Interviewer: The target is a DUF868 family protein from Mesangiospermae, with this sequence: MRSIATCYNEHAIKVSDSYCSGPSNRAYVTPKSTPSIPNEVTCIYKTKLLNHQRLLITLTWYNRISGQGLIVNVDEYKMNSSSSSSSWESKSLSSSNSQRLQKEKGTRTFQSCNLKIEVFWDFSTADYDNGGPEPTNGFYLLVLADSELGLILGDKIEEVLDLKKYKTIISQQKFSLVSRSEHVSGNAVYSTKAQFSDSGIAHDILIKCDRDDEGGSKSQVLTVSIDKKKIFQVKRLKWNFRGNQAIFLDGLLVDLMWDIHDWLFNPKSGRAVFMFRTRSGLDSRLWLEEKVLEHKGQDRPEFSLLICACKSPD

The starting minibinder is: GEAELQEAREMARDAFLQLMRQIGVDDRELIAETVRRLREAKSEQEVHDINNGAVKPQWERFLRRVFGLN

The predicted pose of the binder on its target:
Amino acid sequence: MRSIATCYNEHAIKVSDSYCSGPSNRAYVTPKSTPSIPNEVTCIYKTKLLNHQRLLITLTWYNRISGQGLIVNVDEYKMNSSSSSSSWESKSLSSSNSQRLQKEKGTRTFQSCNLKIEVFWDFSTADYDNGGPEPTNGFYLLVLADSELGLILGDKIEEVLDLKKYKTIISQQKFSLVSRSEHVSGNAVYSTKAQFSDSGIAHDILIKCDRDDEGGSKSQVLTVSIDKKKIFQVKRLKWNFRGNQAIFLDGLLVDLMWDIHDWLFNPKSGRAVFMFRTRSGLDSRLWLEEKVLEHKGQDRPEFSLLICACKSPD
Amino acid sequence: GEAELQEAREMARDAFLQLMRQIGVDDRELIAETVRRLREAKSEQEVHDINNGAVKPQWERFLRRVFGLN
């Protein structure tokens, strides 16, 4: 009995090869069957300092003709407005104190929010997966605010651990990724990895727009796969070009929104937008609600992922 | 043809109603008016224009409320 249930759970995980709808498709169209690579990735981190000051640290990783680089911005924020400000503030908000870092290794000191901000980085040995703008391994980035740890990233953190005992400080500090935005140029297949809660795991996300030739009609289909499992499909995109679907990940309700109207109907510069956003279990539009869980230590996980895909005119 | 136009009317109506449910719009007057206009549309382009015009304000409001997009 238990082995049957176990086997059923394992068989419920369907392996979906989003690159290979078929052998001829995979071998035929590399740009269309290969996931598009972001040219810009923006990450927003929340952190709390010991003096109770709350910071948003925005990192914009970019790969432009002038080369790869990083823009660092530090802003103060209020507790209540986190979801609406996370994505857009990283790109358009704080040009006055943004710091563009183009050297592969260095330090930078600047003032922001009445704090002395110190940034230390080394990307000289960084690996960049598939040529994207964000390092994956072989790097470190350290951001201090008034000598207190604000953010630390990378796997070469031991190179910055020294007499200051950063390991103890790191274990006592909490900083969390609350927003990730990816800007992608290319066609039809988008791949990324995201973790939606601190207690969850990183999930592989694949979004694919294909033709559905079943029934002799050449309609377009949007397929969303997570961890190589097809979660849902949107058929007849000519009419279903906007929508929202709730999914469950790591015990969380996550809203997936798509808006591909301009992608479908603007032949010159169409844009597709996909967003994933965590919500409390009480925020379901099908669920009455609510305030009961709101009283249970109200630091609920908050994360959004935005993928903005533009057609490449070349 | 007329058969293709009737199919467009029905597909647009179904997509509109599904989206209103997905984003929690229960404005009965908007829904009834939109369904009626789609039924009376005289071209596929008019079907698309009616559908997009009814959807877009509701969609933008939904995006601001749930996703914080401005």

Designer: All structures and binding effects here are computed rather than measured, so they may be mistaken.

Interviewer: How do you characterise the binding outcome of Q22N/V66E in the binder?

Designer: Greatly impaired, by prediction. Binder Gln22 hydrogen-bonds to the backbone of target Asn244; the shorter asparagine still bonds to that residue, but not its backbone. Glu66 loses the backbone hydrogen bond that Val66 makes to target Arg277. The binder shifts, and much of its first helix leaves target Trp239. Either change could be responsible.

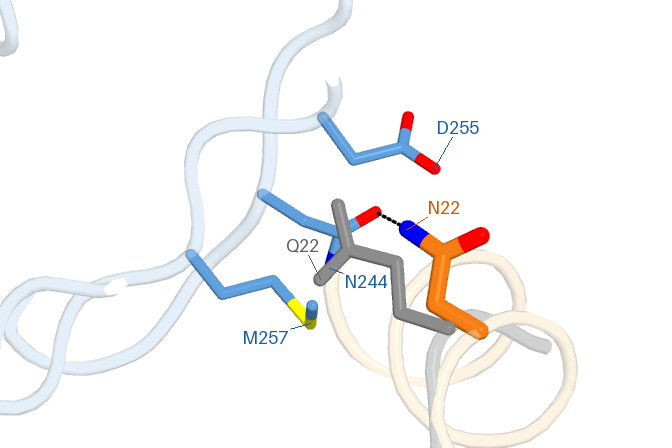
Q22N near target Asn244, Asp255 and Met257, with the old side chain overlaid in gray, the new in orange and target residues in blue. Throughout, dashed lines are the polar contacts of just the one model drawn; some don't hold up in repeat predictions, and the text doesn't count them.

Interviewer: How would Q22F/H48F change the interaction?

Designer: It would weaken it sharply, the predictions say. Phe22 lies against target Asn244, Asp255 and Met257, while Phe48 keeps histidine's contact with target Phe265 and adds Phe241. But Gln22's hydrogen bond disappears, and binder Ala15, Trp59 and Phe62 lose contacts as the pose moves. The added packing apparently cannot compensate.

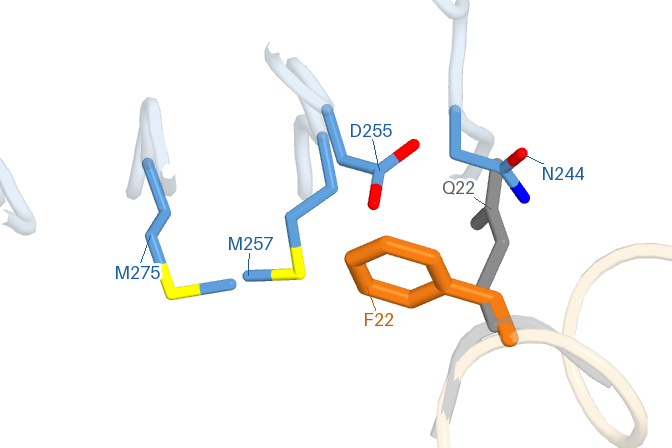
Q22F, with the old binder overlaid, beside target Asn244, Asp255 and Met257.

Interviewer: Does A15G make this a better binder?

Designer: No, a worse one, as modelled. Ala15, in the binder's first helix, rests against target Trp239, and glycine loses that contact. Removing the methyl group probably costs packing and may also loosen the helix.

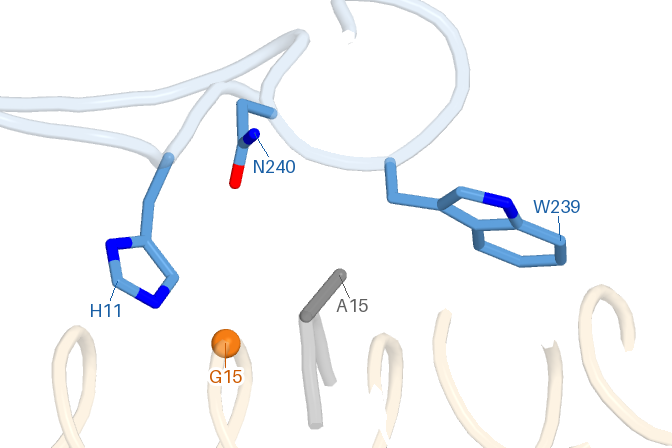
A15G beside target Trp239 and Asn240.

Interviewer: What is the outcome of L69K?

Designer: Essentially unchanged predicted binding. Leu69, in the binder's tail, touches target Met275, whereas lysine finds no steady partner. That contact seems dispensable, and the starting design remains the current lead.

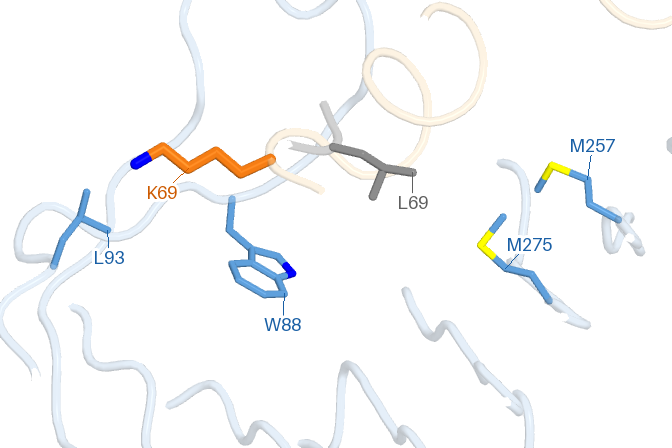
L69K with target Trp88, Met257 and Met275.

Interviewer: How would A8V/F62L affect binding?

Designer: It is expected to weaken it. Val8 touches target Trp239 as alanine does. Leu62 trades phenylalanine's contact with target Asn244 for Met257, Trp287 and Leu288. In the shifted pose, binder Ile23 gains a backbone hydrogen bond with target Leu288, but binder Gln22 loses its bond and Leu63 leaves target Met257. Neither change is tested alone.

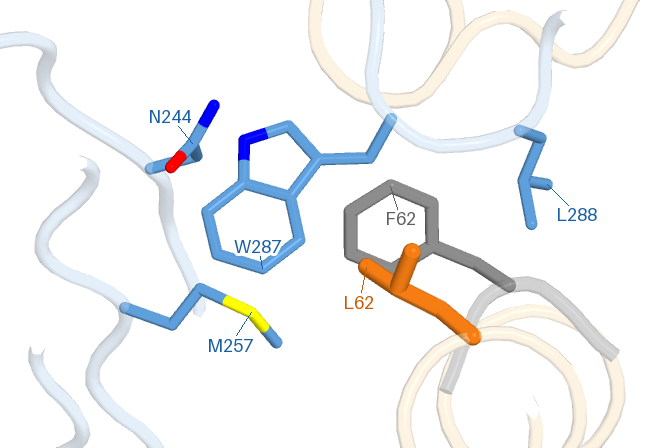
F62L among target Asn244, Met257, Trp287 and Leu288.

Interviewer: Is the binder better with L69F?

Designer: No, it is predicted to be about the same. The ring keeps leucine's contact with target Met275 and also reaches Ser87 and Trp88. Since neither adding nor removing contacts here matters much, this position looks tolerant.

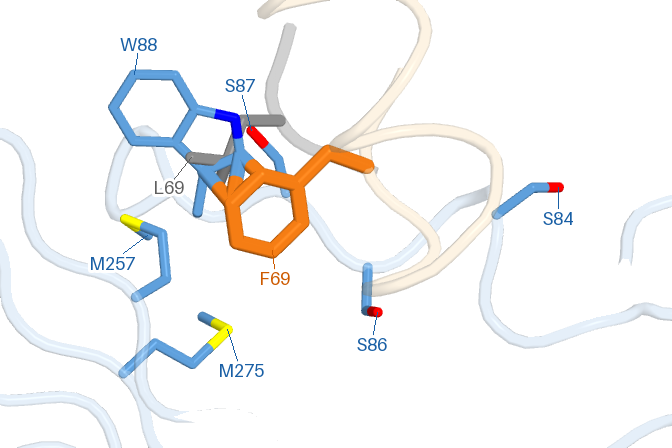
L69F near target Ser87, Trp88 and Met275.

Interviewer: How does binding fare with A8T?

Designer: About unchanged, by prediction. Threonine meets target Trp239 just as binder Ala8 does. The site seems to accept a slightly larger, more polar side chain without benefit, so the change is not kept.

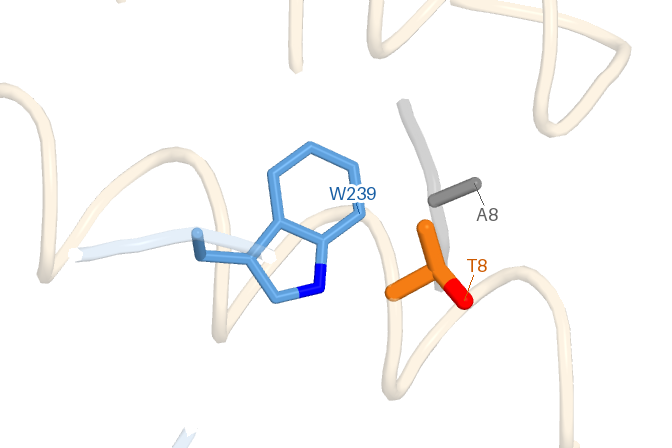
A8T beside target Trp239.

Interviewer: What would A12I/L19V do to the interaction?

Designer: It would weaken it greatly, as computed. Ile12 keeps alanine's contact with target Trp239 and adds Phe241, but binder Ala15 and Val47 come off that tryptophan. Leu19 lies against target Arg242, whereas the shorter valine only grazes Asn244 and Met257. Binder Gln22 also loses its bond. Crowding at one position and lost reach at the other may both contribute.

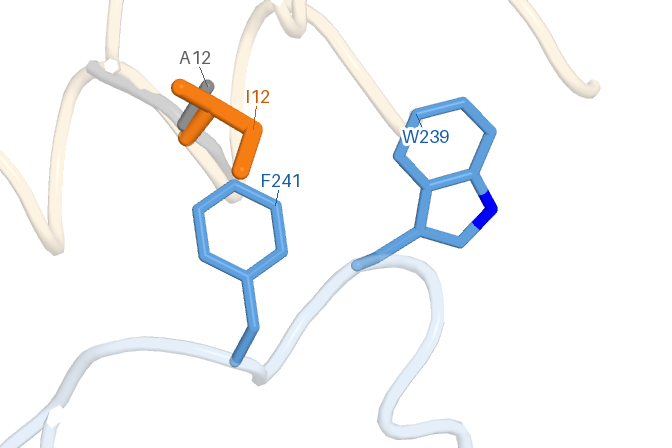
A12I, with the old binder overlaid, beside target Trp239 and Phe241.

Interviewer: Does A15Q/E44L give a better binder?

Designer: No, a far worse one in the predictions. Gln15 gives up alanine's place on target Trp239 and merely brushes Asn240 and Arg242. Leu44 reaches that tryptophan but forfeits Glu44's salt bridge to target Lys238. With glycine also faring poorly, alanine may be the size that suits position 15, though the lost charge clouds that inference.

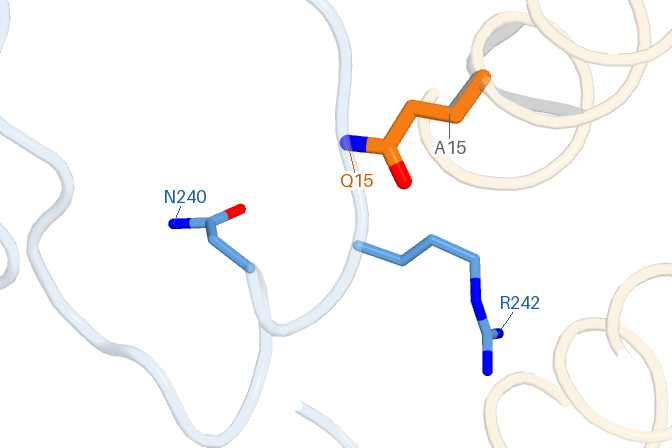
A15Q, with the old binder overlaid, near target Asn240 and Arg242.

Interviewer: How do you characterise Q22M?

Designer: Impaired binding, as modelled. Methionine settles against target Gly243 and Asn244, but cannot replace glutamine's hydrogen bond to the backbone. The side chains are similar in length, so this lone change suggests that the amide itself matters.

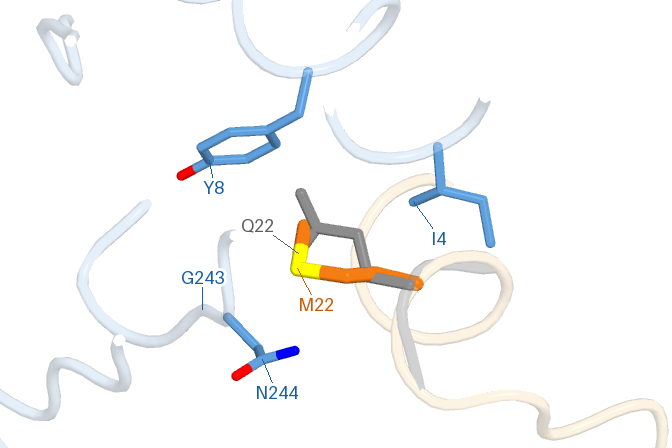
Q22M, with the old binder overlaid, near target Gly243 and Asn244.

Interviewer: How would L19M/Q22H alter the interaction?

Designer: It is predicted to weaken it severely. Met19 keeps leucine's contact with target Arg242 and adds Met257. His22 sits against target Asp255 and Met257, without the bond to Asn244. Binder Phe62 and Phe67 also lose contacts. This fits a need for glutamine at 22, although Met19 may share the blame.

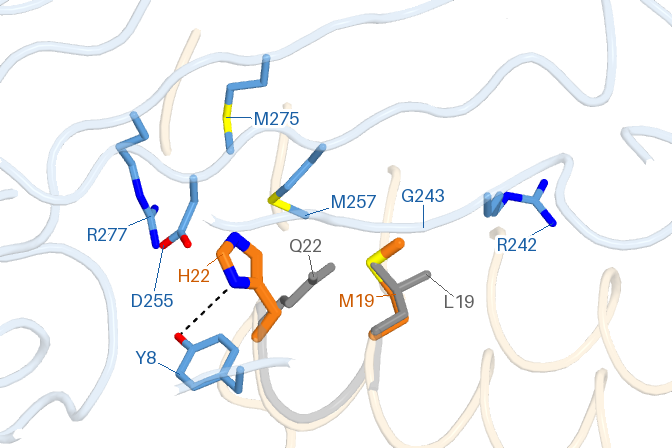
L19M/Q22H, with the old binder overlaid, near target Arg242, Asp255 and Met257.

Interviewer: Does A12L/G24Q improve the binder?

Designer: No, its computed binding is far worse. Leu12 reaches target Phe241 as well as Trp239, and Gln24 hydrogen-bonds to target Ser85 from a loop where glycine has no steady partner. Yet the binder adopts a different pose. Bulk at 12 may disturb the fit, but both variants enlarging it carry another change.

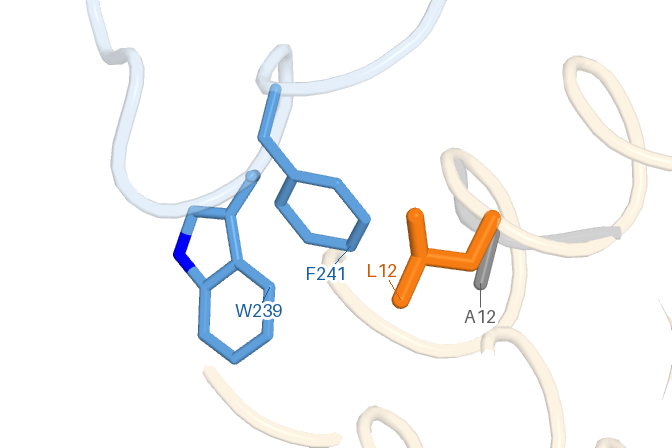
A12L, with the old binder overlaid, beside target Trp239 and Phe241.

Interviewer: What is the binding outcome of M11W/F67Y?

Designer: Improved binding, by prediction, making this variant the current lead. Trp11 keeps methionine's contact with target Trp239 and adds Arg236, plausibly because a broad aromatic ring suits both neighbours. Tyr67 preserves phenylalanine's packing against target Asp255, Met257, Met275 and Arg277, and adds hydrogen bonds to Asn244 and the Met257 backbone, presumably through its hydroxyl. The gain cannot be assigned to either change alone.

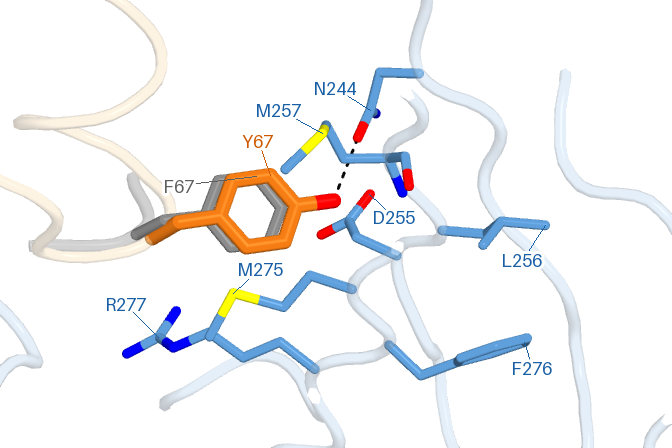
F67Y among target Asn244, Asp255, Met257, Met275 and Arg277.

Interviewer: How would adding N51L to the current lead change the interaction?

Designer: It would strengthen it, the predictions say, so it is kept. Asn51, in the binder's third helix, only skims target Trp239 and Phe241, whereas leucine nestles against both. A nonpolar side chain probably suits those rings better than an amide. Binder His48 also gains a hydrogen bond to target His261.

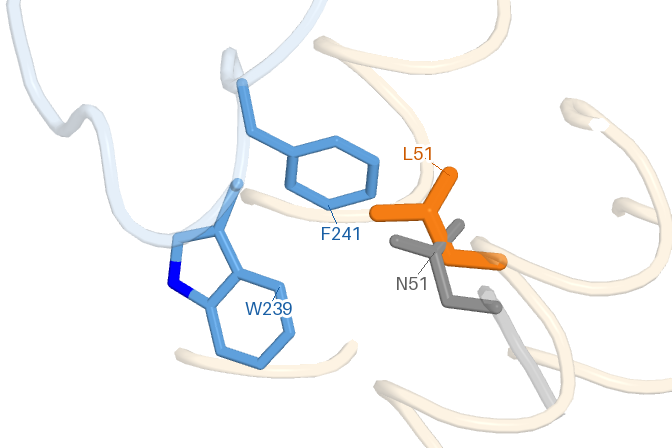
N51L beside target Trp239 and Phe241.

Interviewer: Which design is best overall?

Designer: The one carrying M11W/N51L/F67Y. It is predicted to bind far better than the start, with a confidently modelled interface. Its sequence is: GEAELQEAREWARDAFLQLMRQIGVDDRELIAETVRRLREAKSEQEVHDILNGAVKPQWERFLRRVYGLN

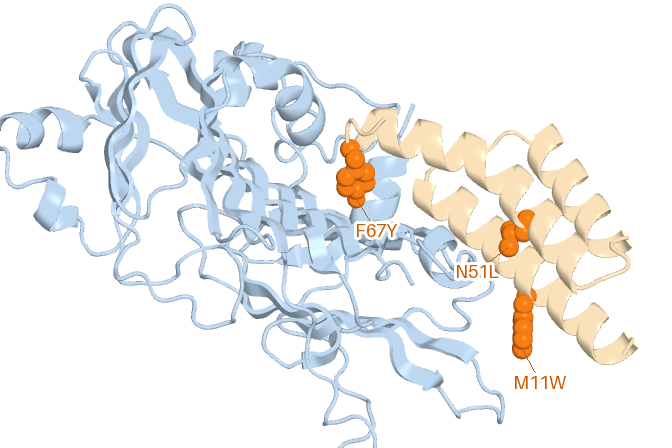
The final complex, with the target pale blue, the binder pale orange and the M11W/N51L/F67Y side chains as orange spheres.

Interviewer: What does this target want from a binder?

Designer: The predictions favor a nonpolar surround for target Trp239: small binder residues at 8, 12 and 15, alongside Trp11, Val47 and Leu51, which also covers target Phe241. Nearby, binder Glu44 pairs with target Lys238.

Along the target's strands, they favor packing combined with hydrogen bonds. Binder Gln22 bonds to the backbone of target Asn244, a residue that binder Tyr67 also bonds to and Phe62 leans against. Binder Leu19, Asn52 and Trp59 engage target Arg242, with the tryptophan also bonding to target Asp259. Binder Trp59, Leu63 and Tyr67 cover target Met257, while binder His48 and the Val66 backbone bond to target His261 and Arg277, respectively. Several of these positions are never varied, so their importance is inferred from contacts.

The predictions argue against replacing binder Gln22 or Ala15 and, less certainly, against enlarging Ala12, while positions 8 and 69 offer some freedom. Overall, they favor new contacts that preserve the existing fit around target Trp239 and Asn244.